# A two-helix site on a plant mitochondrial protease subunit

The surface covered by the binder was a patch of short strands and loops on mitochondrial inner membrane protease subunit 2, from flowering plants (Mesangiospermae). It offered aliphatic side chains, exposed backbone, an aromatic loop and acidic groups to an 85-residue minibinder. All structures and binding effects described here were computed, not measured, and may be mistaken.

Target sequence: MGTVNFVWNLTKNYFTFGLIGLTVSDRYASIVPVGGISMSPTFNPHDDSSMRALTRDFVVMEKLCLEKYKFSLGDVVVFSSPTNHKEKNIKRITALPGDLVSTPHYDAVVIPEGHCWVEGDNQAWSLDSRSFGPIPLGLVRGRVTHVVWPPHRVGKVERMTPKSLTPF

Starting binder: HEEEELRARLKKEARAAWRRMLRIRREQRERKRAGEDDDEDGGYPISTSEMVKLQEYYQKFMKSGKEEDFLEFMEYYDELMALVQ

Folding the sequences together gives this model.
Amino acid sequence: MGTVNFVWNLTKNYFTFGLIGLTVSDRYASIVPVGGISMSPTFNPHDDSSMRALTRDFVVMEKLCLEKYKFSLGDVVVFSSPTNHKEKNIKRITALPGDLVSTPHYDAVVIPEGHCWVEGDNQAWSLDSRSFGPIPLGLVRGRVTHVVWPPHRVGKVERMTPKSLTPF
Amino acid sequence: HEEEELRARLKKEARAAWRRMLRIRREQRERKRAGEDDDEDGGYPISTSEMVKLQEYYQKFMKSGKEEDFLEFMEYYDELMALVQ
């Protein structure tokens, strides 16, 4: 009789912590897979397609950045594609509002308020702001902080300041 | 033929004006980034919104090539330059 009550109480506690954990995870952070090579070598540095499914990077995306939309140069973000709202992209912020970005047609463009400029780390294989322009910050879903899978790649994602942009 | 030459000249003038404004803005922001707050001859600091507005006029003219769009761009450019000087 006492064993049944004890087990029942443990079960309720685990269920409660599980529900709290799901709520916190859904609000503050998510784990997402990284598809493609546009962020190589930062993500998915292997080019062996036979190992792709087993070596795909999984990352932690924090959502606290969405409270005030405060980003830094070099932050890696997940955002909704401006051309297909059901598609998510992962790119690095290389310019913030007021920054200049060099362009071949206009010499440079100034990033408007409420927008950012994003580029993939793998420049040759990235469809990013060089093609579709600055993105509204409202499309950002979160900031990537860590790689959490595969085990040999676990670690922090480094904030990299791009050297090709005109500093402000 | 003559219209193409005029358009090319106007685009050259607009590009020169845009590059001048980009240089002024870059110098202002480099001084701010370097932490130089004591600017005795700093002039009017051009805001991001003013630069974006000028950029919209510039891009509109560069796409259209129309003289009226060039005049709109140069009018706003001259306004901003009067403040900076």

The binder's first helix ran past target G98, L100 and Y106 to A108, while its second lay against G98, Y106, V109, V110 and P112. Each round mutated the incumbent, the best design up to that point.

## Round 1: R26A

Binder R26, on the first helix, only grazed target L100, T166 and F168. Predicted binding strength for R26A was lower than for the incumbent. The variant could not be placed reliably on the target. Such light contacts hardly explained the loss, though alanine would lack the reach to maintain them.

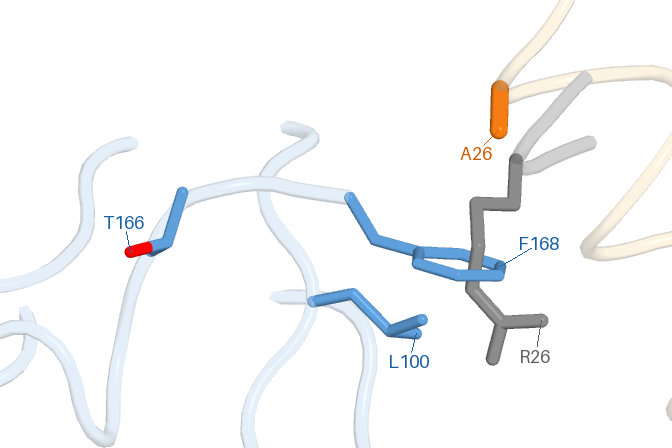
R26A beside target L100, T166 and F168, with the old side chain gray, the new one orange and target residues blue. Each close-up shows one of several predicted models, with close polar atoms joined by dashes; some don't hold up in repeat predictions, and the text doesn't count them.

## Round 2: R19F + R29E + Q59N

On the first helix, R19 lay against target D107 and formed a salt bridge with it, while R29 rested on target G98. On the second, Q59 touched target Y106. Set against the incumbent, the variant was modelled as a much weaker binder, and its position was uncertain. Phenylalanine could not preserve the salt bridge, and glutamate brought negative charge near target D99, but any of the mutations might have been responsible.

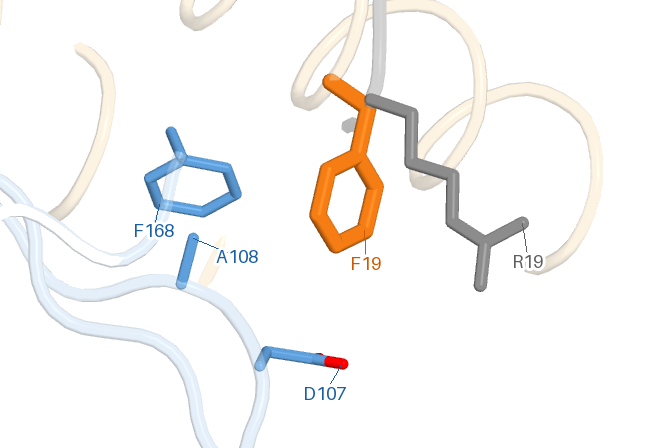
R19F with target D107, A108 and F168.

## Round 3: Q59N

This round changed only Q59, the binder glutamine lying against target Y106. Given Q59N, the variant was expected to fall far short of the incumbent in binding. No dependable arrangement emerged. Asparagine keeps the amide but is one methylene shorter, so reach toward the tyrosine probably mattered. This mutation alone could have accounted for the previous round's loss.

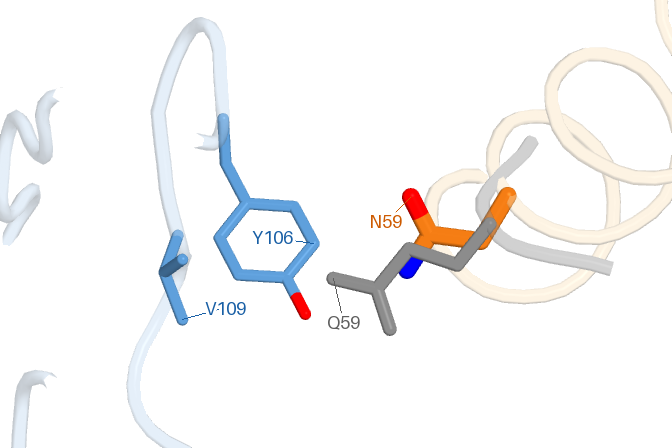
Q59N with target Y106 and V109.

## Round 4: S49D + M62W + K63D

All three positions lay on the second helix. S49 and K63 had no lasting target contact, and M62 merely brushed target Y106. With these mutations, the binder was predicted to grip the target better, and it became the incumbent.

W62 packed against target H105 and Y106 and hydrogen-bonded to the H105 backbone. D63 hydrogen-bonded to both residues and leaned on Y106, whereas D49 only skimmed target E113. Elsewhere, binder R26 settled against target F168. A broad indole and a short hydrogen-bond acceptor plausibly suited the aromatic loop, although the gain could not be assigned to one mutation.

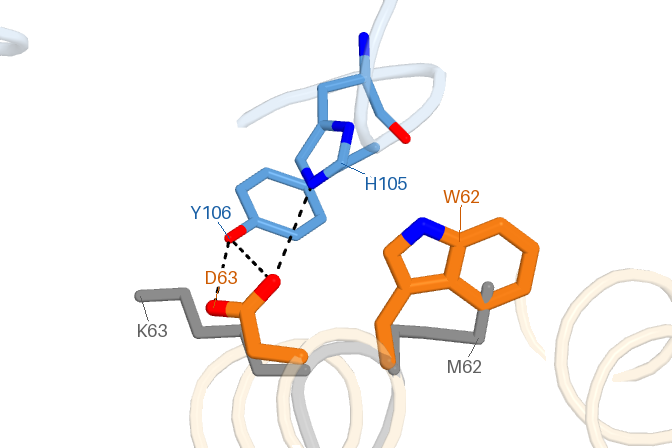
M62W and K63D with target H105 and Y106.

## Round 5: M51I + V52W

In the second helix, M51 packed against target V110, and V52 against target P112. What M51I + V52W produced in the prediction was much weaker binding, with no trustworthy docking geometry. Both replacements were hydrophobic, so shape was the likelier problem: isoleucine branches close to the backbone, and tryptophan needs far more room than valine.

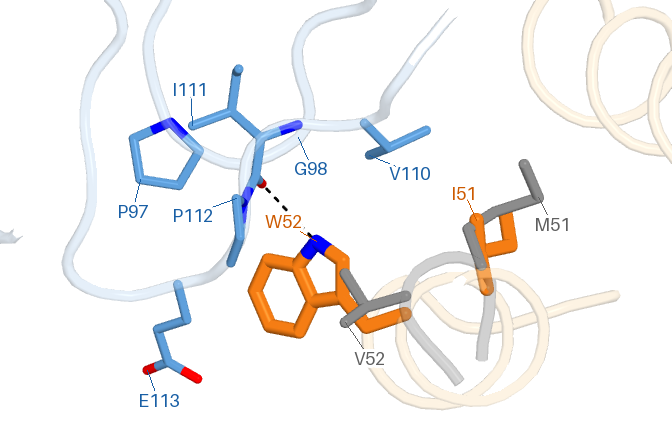
V52W and M51I with target P97, G98 and V110 to E113.

## Round 6: D63Y

Binder D63 hydrogen-bonded to target H105 and Y106 and pressed against the latter. Given D63Y, computed binding dropped sharply. The complex was too uncertain to yield new contacts. A large phenol probably could not reproduce the close polar interactions of a compact carboxylate, even beside an aromatic loop.

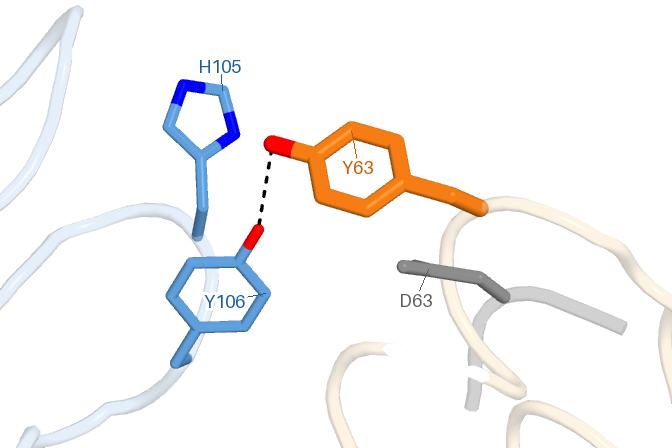
D63Y with target H105 and Y106.

## Round 7: R26Y + D49W + Q55T

Binder R26 rested on target F168, and D49 grazed target E113. Q55, midway along the second helix, lay across target V109 and V110 and hydrogen-bonded to the V110 backbone. Predicted binding strength was far lower than for the incumbent, and the variant's placement was unresolved. Threonine may have been too short to reach that backbone, though either new aromatic could also have interfered.

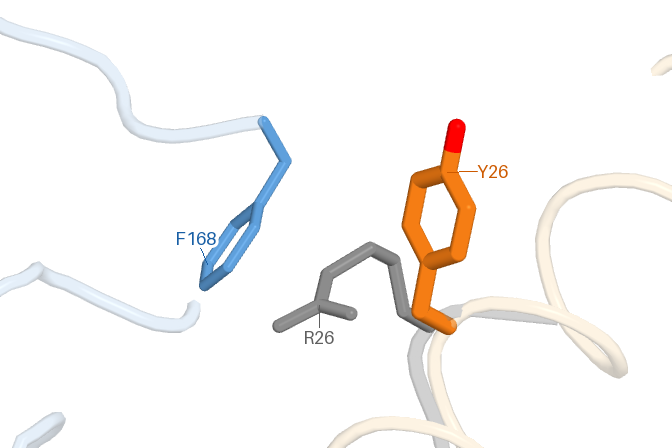
R26Y with target F168, the variant overlaid on the earlier design's pose.

## Round 8: Q55K + W62F

Binder Q55 bonded to the backbone of target V110, and W62 to that of H105, each also packing against neighbouring side chains. Set against the incumbent, this variant was a much weaker predicted binder, with no reliable orientation. Phenylalanine lacks the indole's hydrogen-bond donor, and lysine substitutes a charge for a neutral amide. Either could have disrupted backbone recognition.

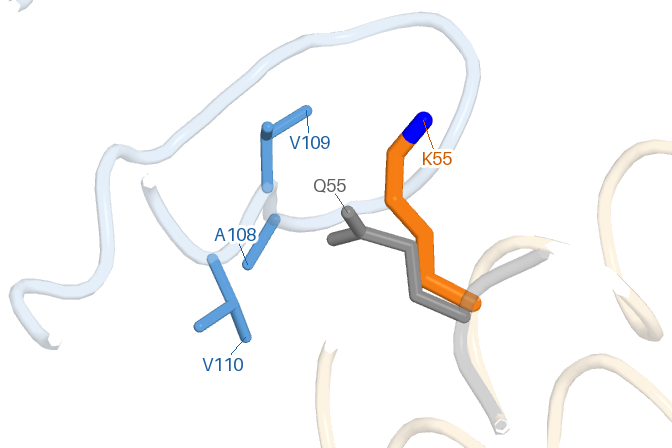
Q55K with target A108, V109 and V110, the variant overlaid on the earlier design's pose.

## Round 9: K53R + Q59M

On the second helix, K53 made no persistent target contact, while Q59 still touched target Y106. Given K53R + Q59M, the variant was expected to surpass the incumbent in binding, and both mutations were carried forward.

R53 likewise stayed clear of the target, but M59 packed against both Y106 and V109. Methionine's long, nonpolar chain plausibly suited these residues, consistent with the poor showing of the shorter asparagine. An indirect contribution from R53 could not be excluded.

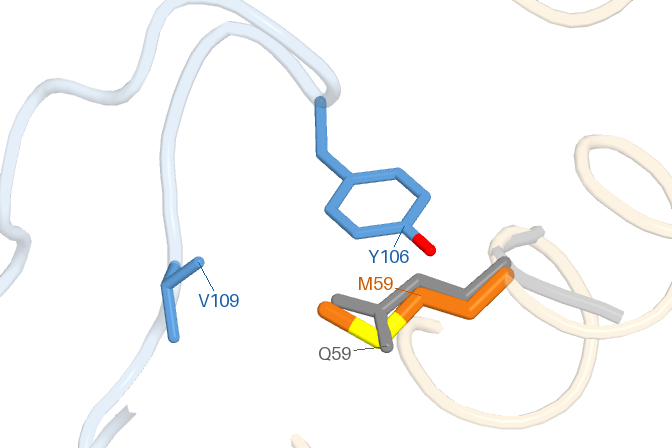
Q59M with target Y106 and V109.

## Round 10: R15Y + Y58F

R15, on the first helix, formed a salt bridge with target D107, and Y58, on the second, packed against target Y106. With R15Y + Y58F, the binder was predicted to grip the target far worse, and no credible complex was obtained. Losing the charge pair was a plausible cause, but the simultaneous removal of the Y58 hydroxyl left the question open.

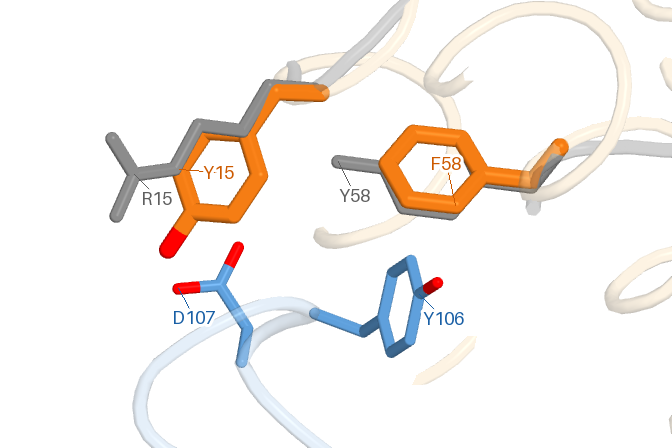
R15Y and Y58F with target Y106 and D107, the variant overlaid on the earlier design's pose.

## Round 11: R19D + E30D + D49E

Binder R19 was salt-bridged to target D107, E30 had no stable target contact, and D49 skimmed target E113. What these mutations produced was much weaker predicted binding.

D19 sat close to the like-charged D107, while D30 and E49 made no lasting contacts. Binder R15 now packed against D107, and R29 lost its contact with target G98. Exchanging attraction for repulsion seemed the likeliest cause, although R19D was not tested alone.

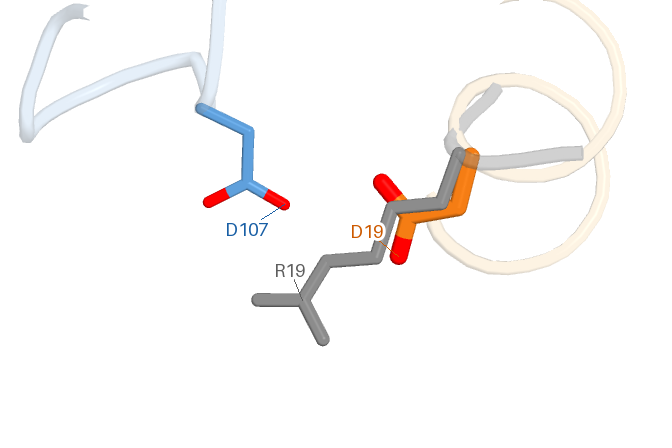
R19D with target D107.

## Round 12: R25I

R25, on the first helix, hydrogen-bonded to the backbone of target G98 and packed against target L100. Given R25I, modelled binding stayed about level, and the incumbent was retained.

I25 kept the L100 contact but gave up the hydrogen bond, and binder R29 slipped away from G98. The position apparently did not need a charge, and hydrophobic packing may have offset the losses.

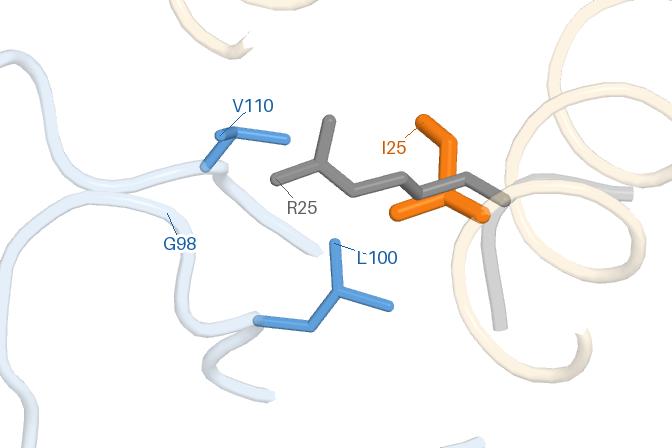
R25I with target G98, L100 and V110.

## Round 13: R15N + R33Y + D63G

Binder R15 paired with target D107, R33 on the same helix had no regular target contact, and D63 packed against and hydrogen-bonded to target Y106. Binding strength for the variant was computed to be far lower than for the incumbent, and its location was doubtful. Asparagine removed the charge, while glycine removed a side chain and tends to loosen helices. Their separate effects were unknown.

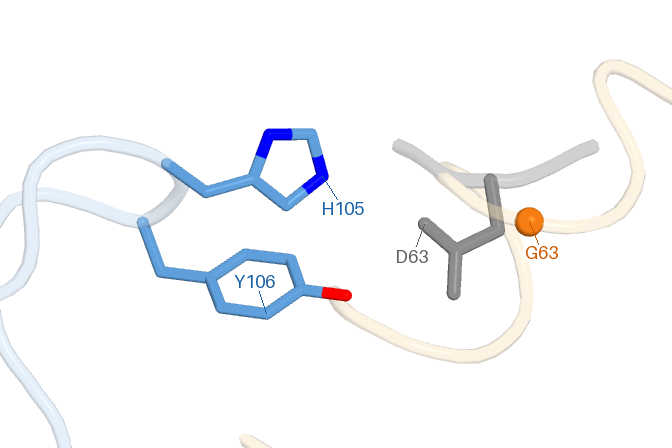
D63G with target H105 and Y106.

## Round 14: R29Y + Q55F

Binder R29 lay on target G98 and formed a salt bridge with D99, while Q55 retained its hold on target V109 and V110. Set against the incumbent, R29Y + Q55F was predicted to be a much weaker binder. No convincing bound structure resulted. Tyrosine could not supply the charge, nor phenylalanine the backbone hydrogen bond. Every replacement of Q55 had accompanied a large loss, but always alongside other mutations.

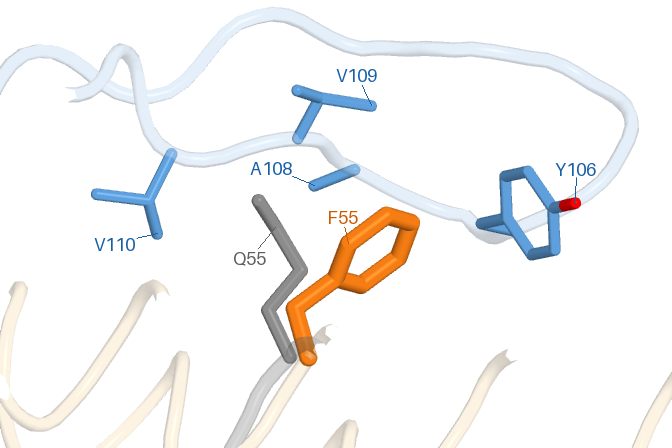
Q55F with target Y106, A108, V109 and V110, the variant overlaid on the earlier design's pose.

## Round 15: R25Y

Binder R25 still touched target L100 and bonded to the G98 backbone. Given R25Y, the variant was expected to bind more strongly than the incumbent, which it replaced.

Y25 preserved the backbone hydrogen bond and packed against G98, L100 and V110, and binder R26 also came to rest on L100. Tyrosine seemed to combine the hydrogen bonding of arginine with a broader hydrophobic surface, whereas isoleucine had offered packing alone.

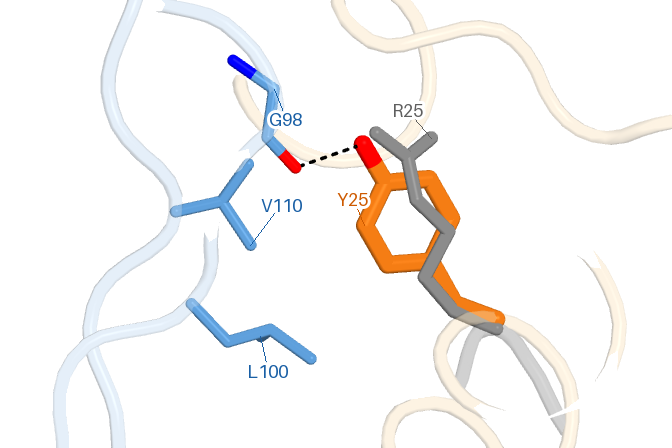
R25Y with target G98, L100 and V110.

## Round 16: T48I

T48, on the second helix, packed against target G98. With T48I, the binder was predicted to grip the target about the same, and the mutation was not kept.

I48 touched G98 and extended to target P112 and E113, but binder V52 lost its contact with target V110. The larger side chain may simply have redistributed the packing.

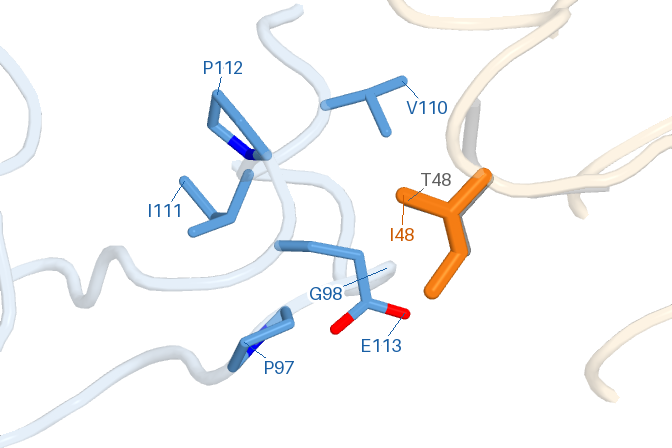
T48I with target P97, G98 and V110 to E113.

## The resulting design

The best design came from round 15 and carried R25Y + S49D + K53R + Q59M + M62W + K63D. Its predicted binding was far better than that of the start, and its interface was modelled with confidence.

Final binder: HEEEELRARLKKEARAAWRRMLRIYREQRERKRAGEDDDEDGGYPISTDEMVRLQEYYMKFWDSGKEEDFLEFMEYYDELMALVQ

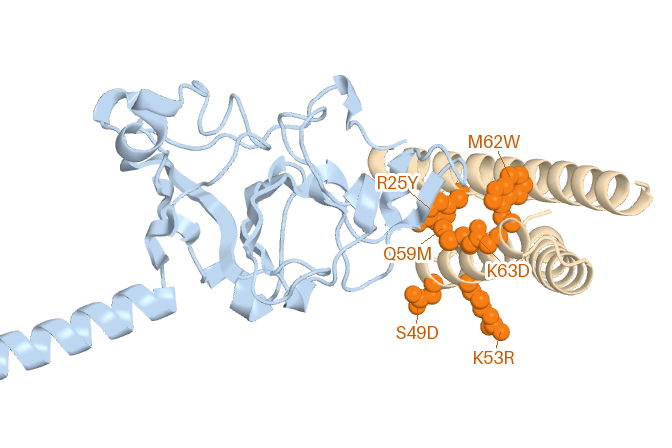
The final complex, with the target pale blue, the binder pale orange and side chains that differ from the start as orange spheres.

## What the target asked of a binder

The predictions favored positive charge facing the target's aspartates, with binder R15 and R19 at D107 and R29 at D99. They also favored side chains that both packed and hydrogen-bonded to exposed backbone: Y25 at target G98, Q55 at V110 and W62 at H105. Around target Y106, the preferred set included binder W18 bonding to the backbone, an aromatic at 58, a long nonpolar chain at 59 and a compact acceptor at 63. Binder L22, M51 and V52 supplied moderately sized hydrophobic groups over target A108, V110 and P112.

Single mutations argued against alanine at binder position 26, asparagine at 59 and tyrosine at 63. Combined mutations suggested, less firmly, avoiding negative charge near D107, replacement of Q55, and extra bulk or branching at 51 and 52.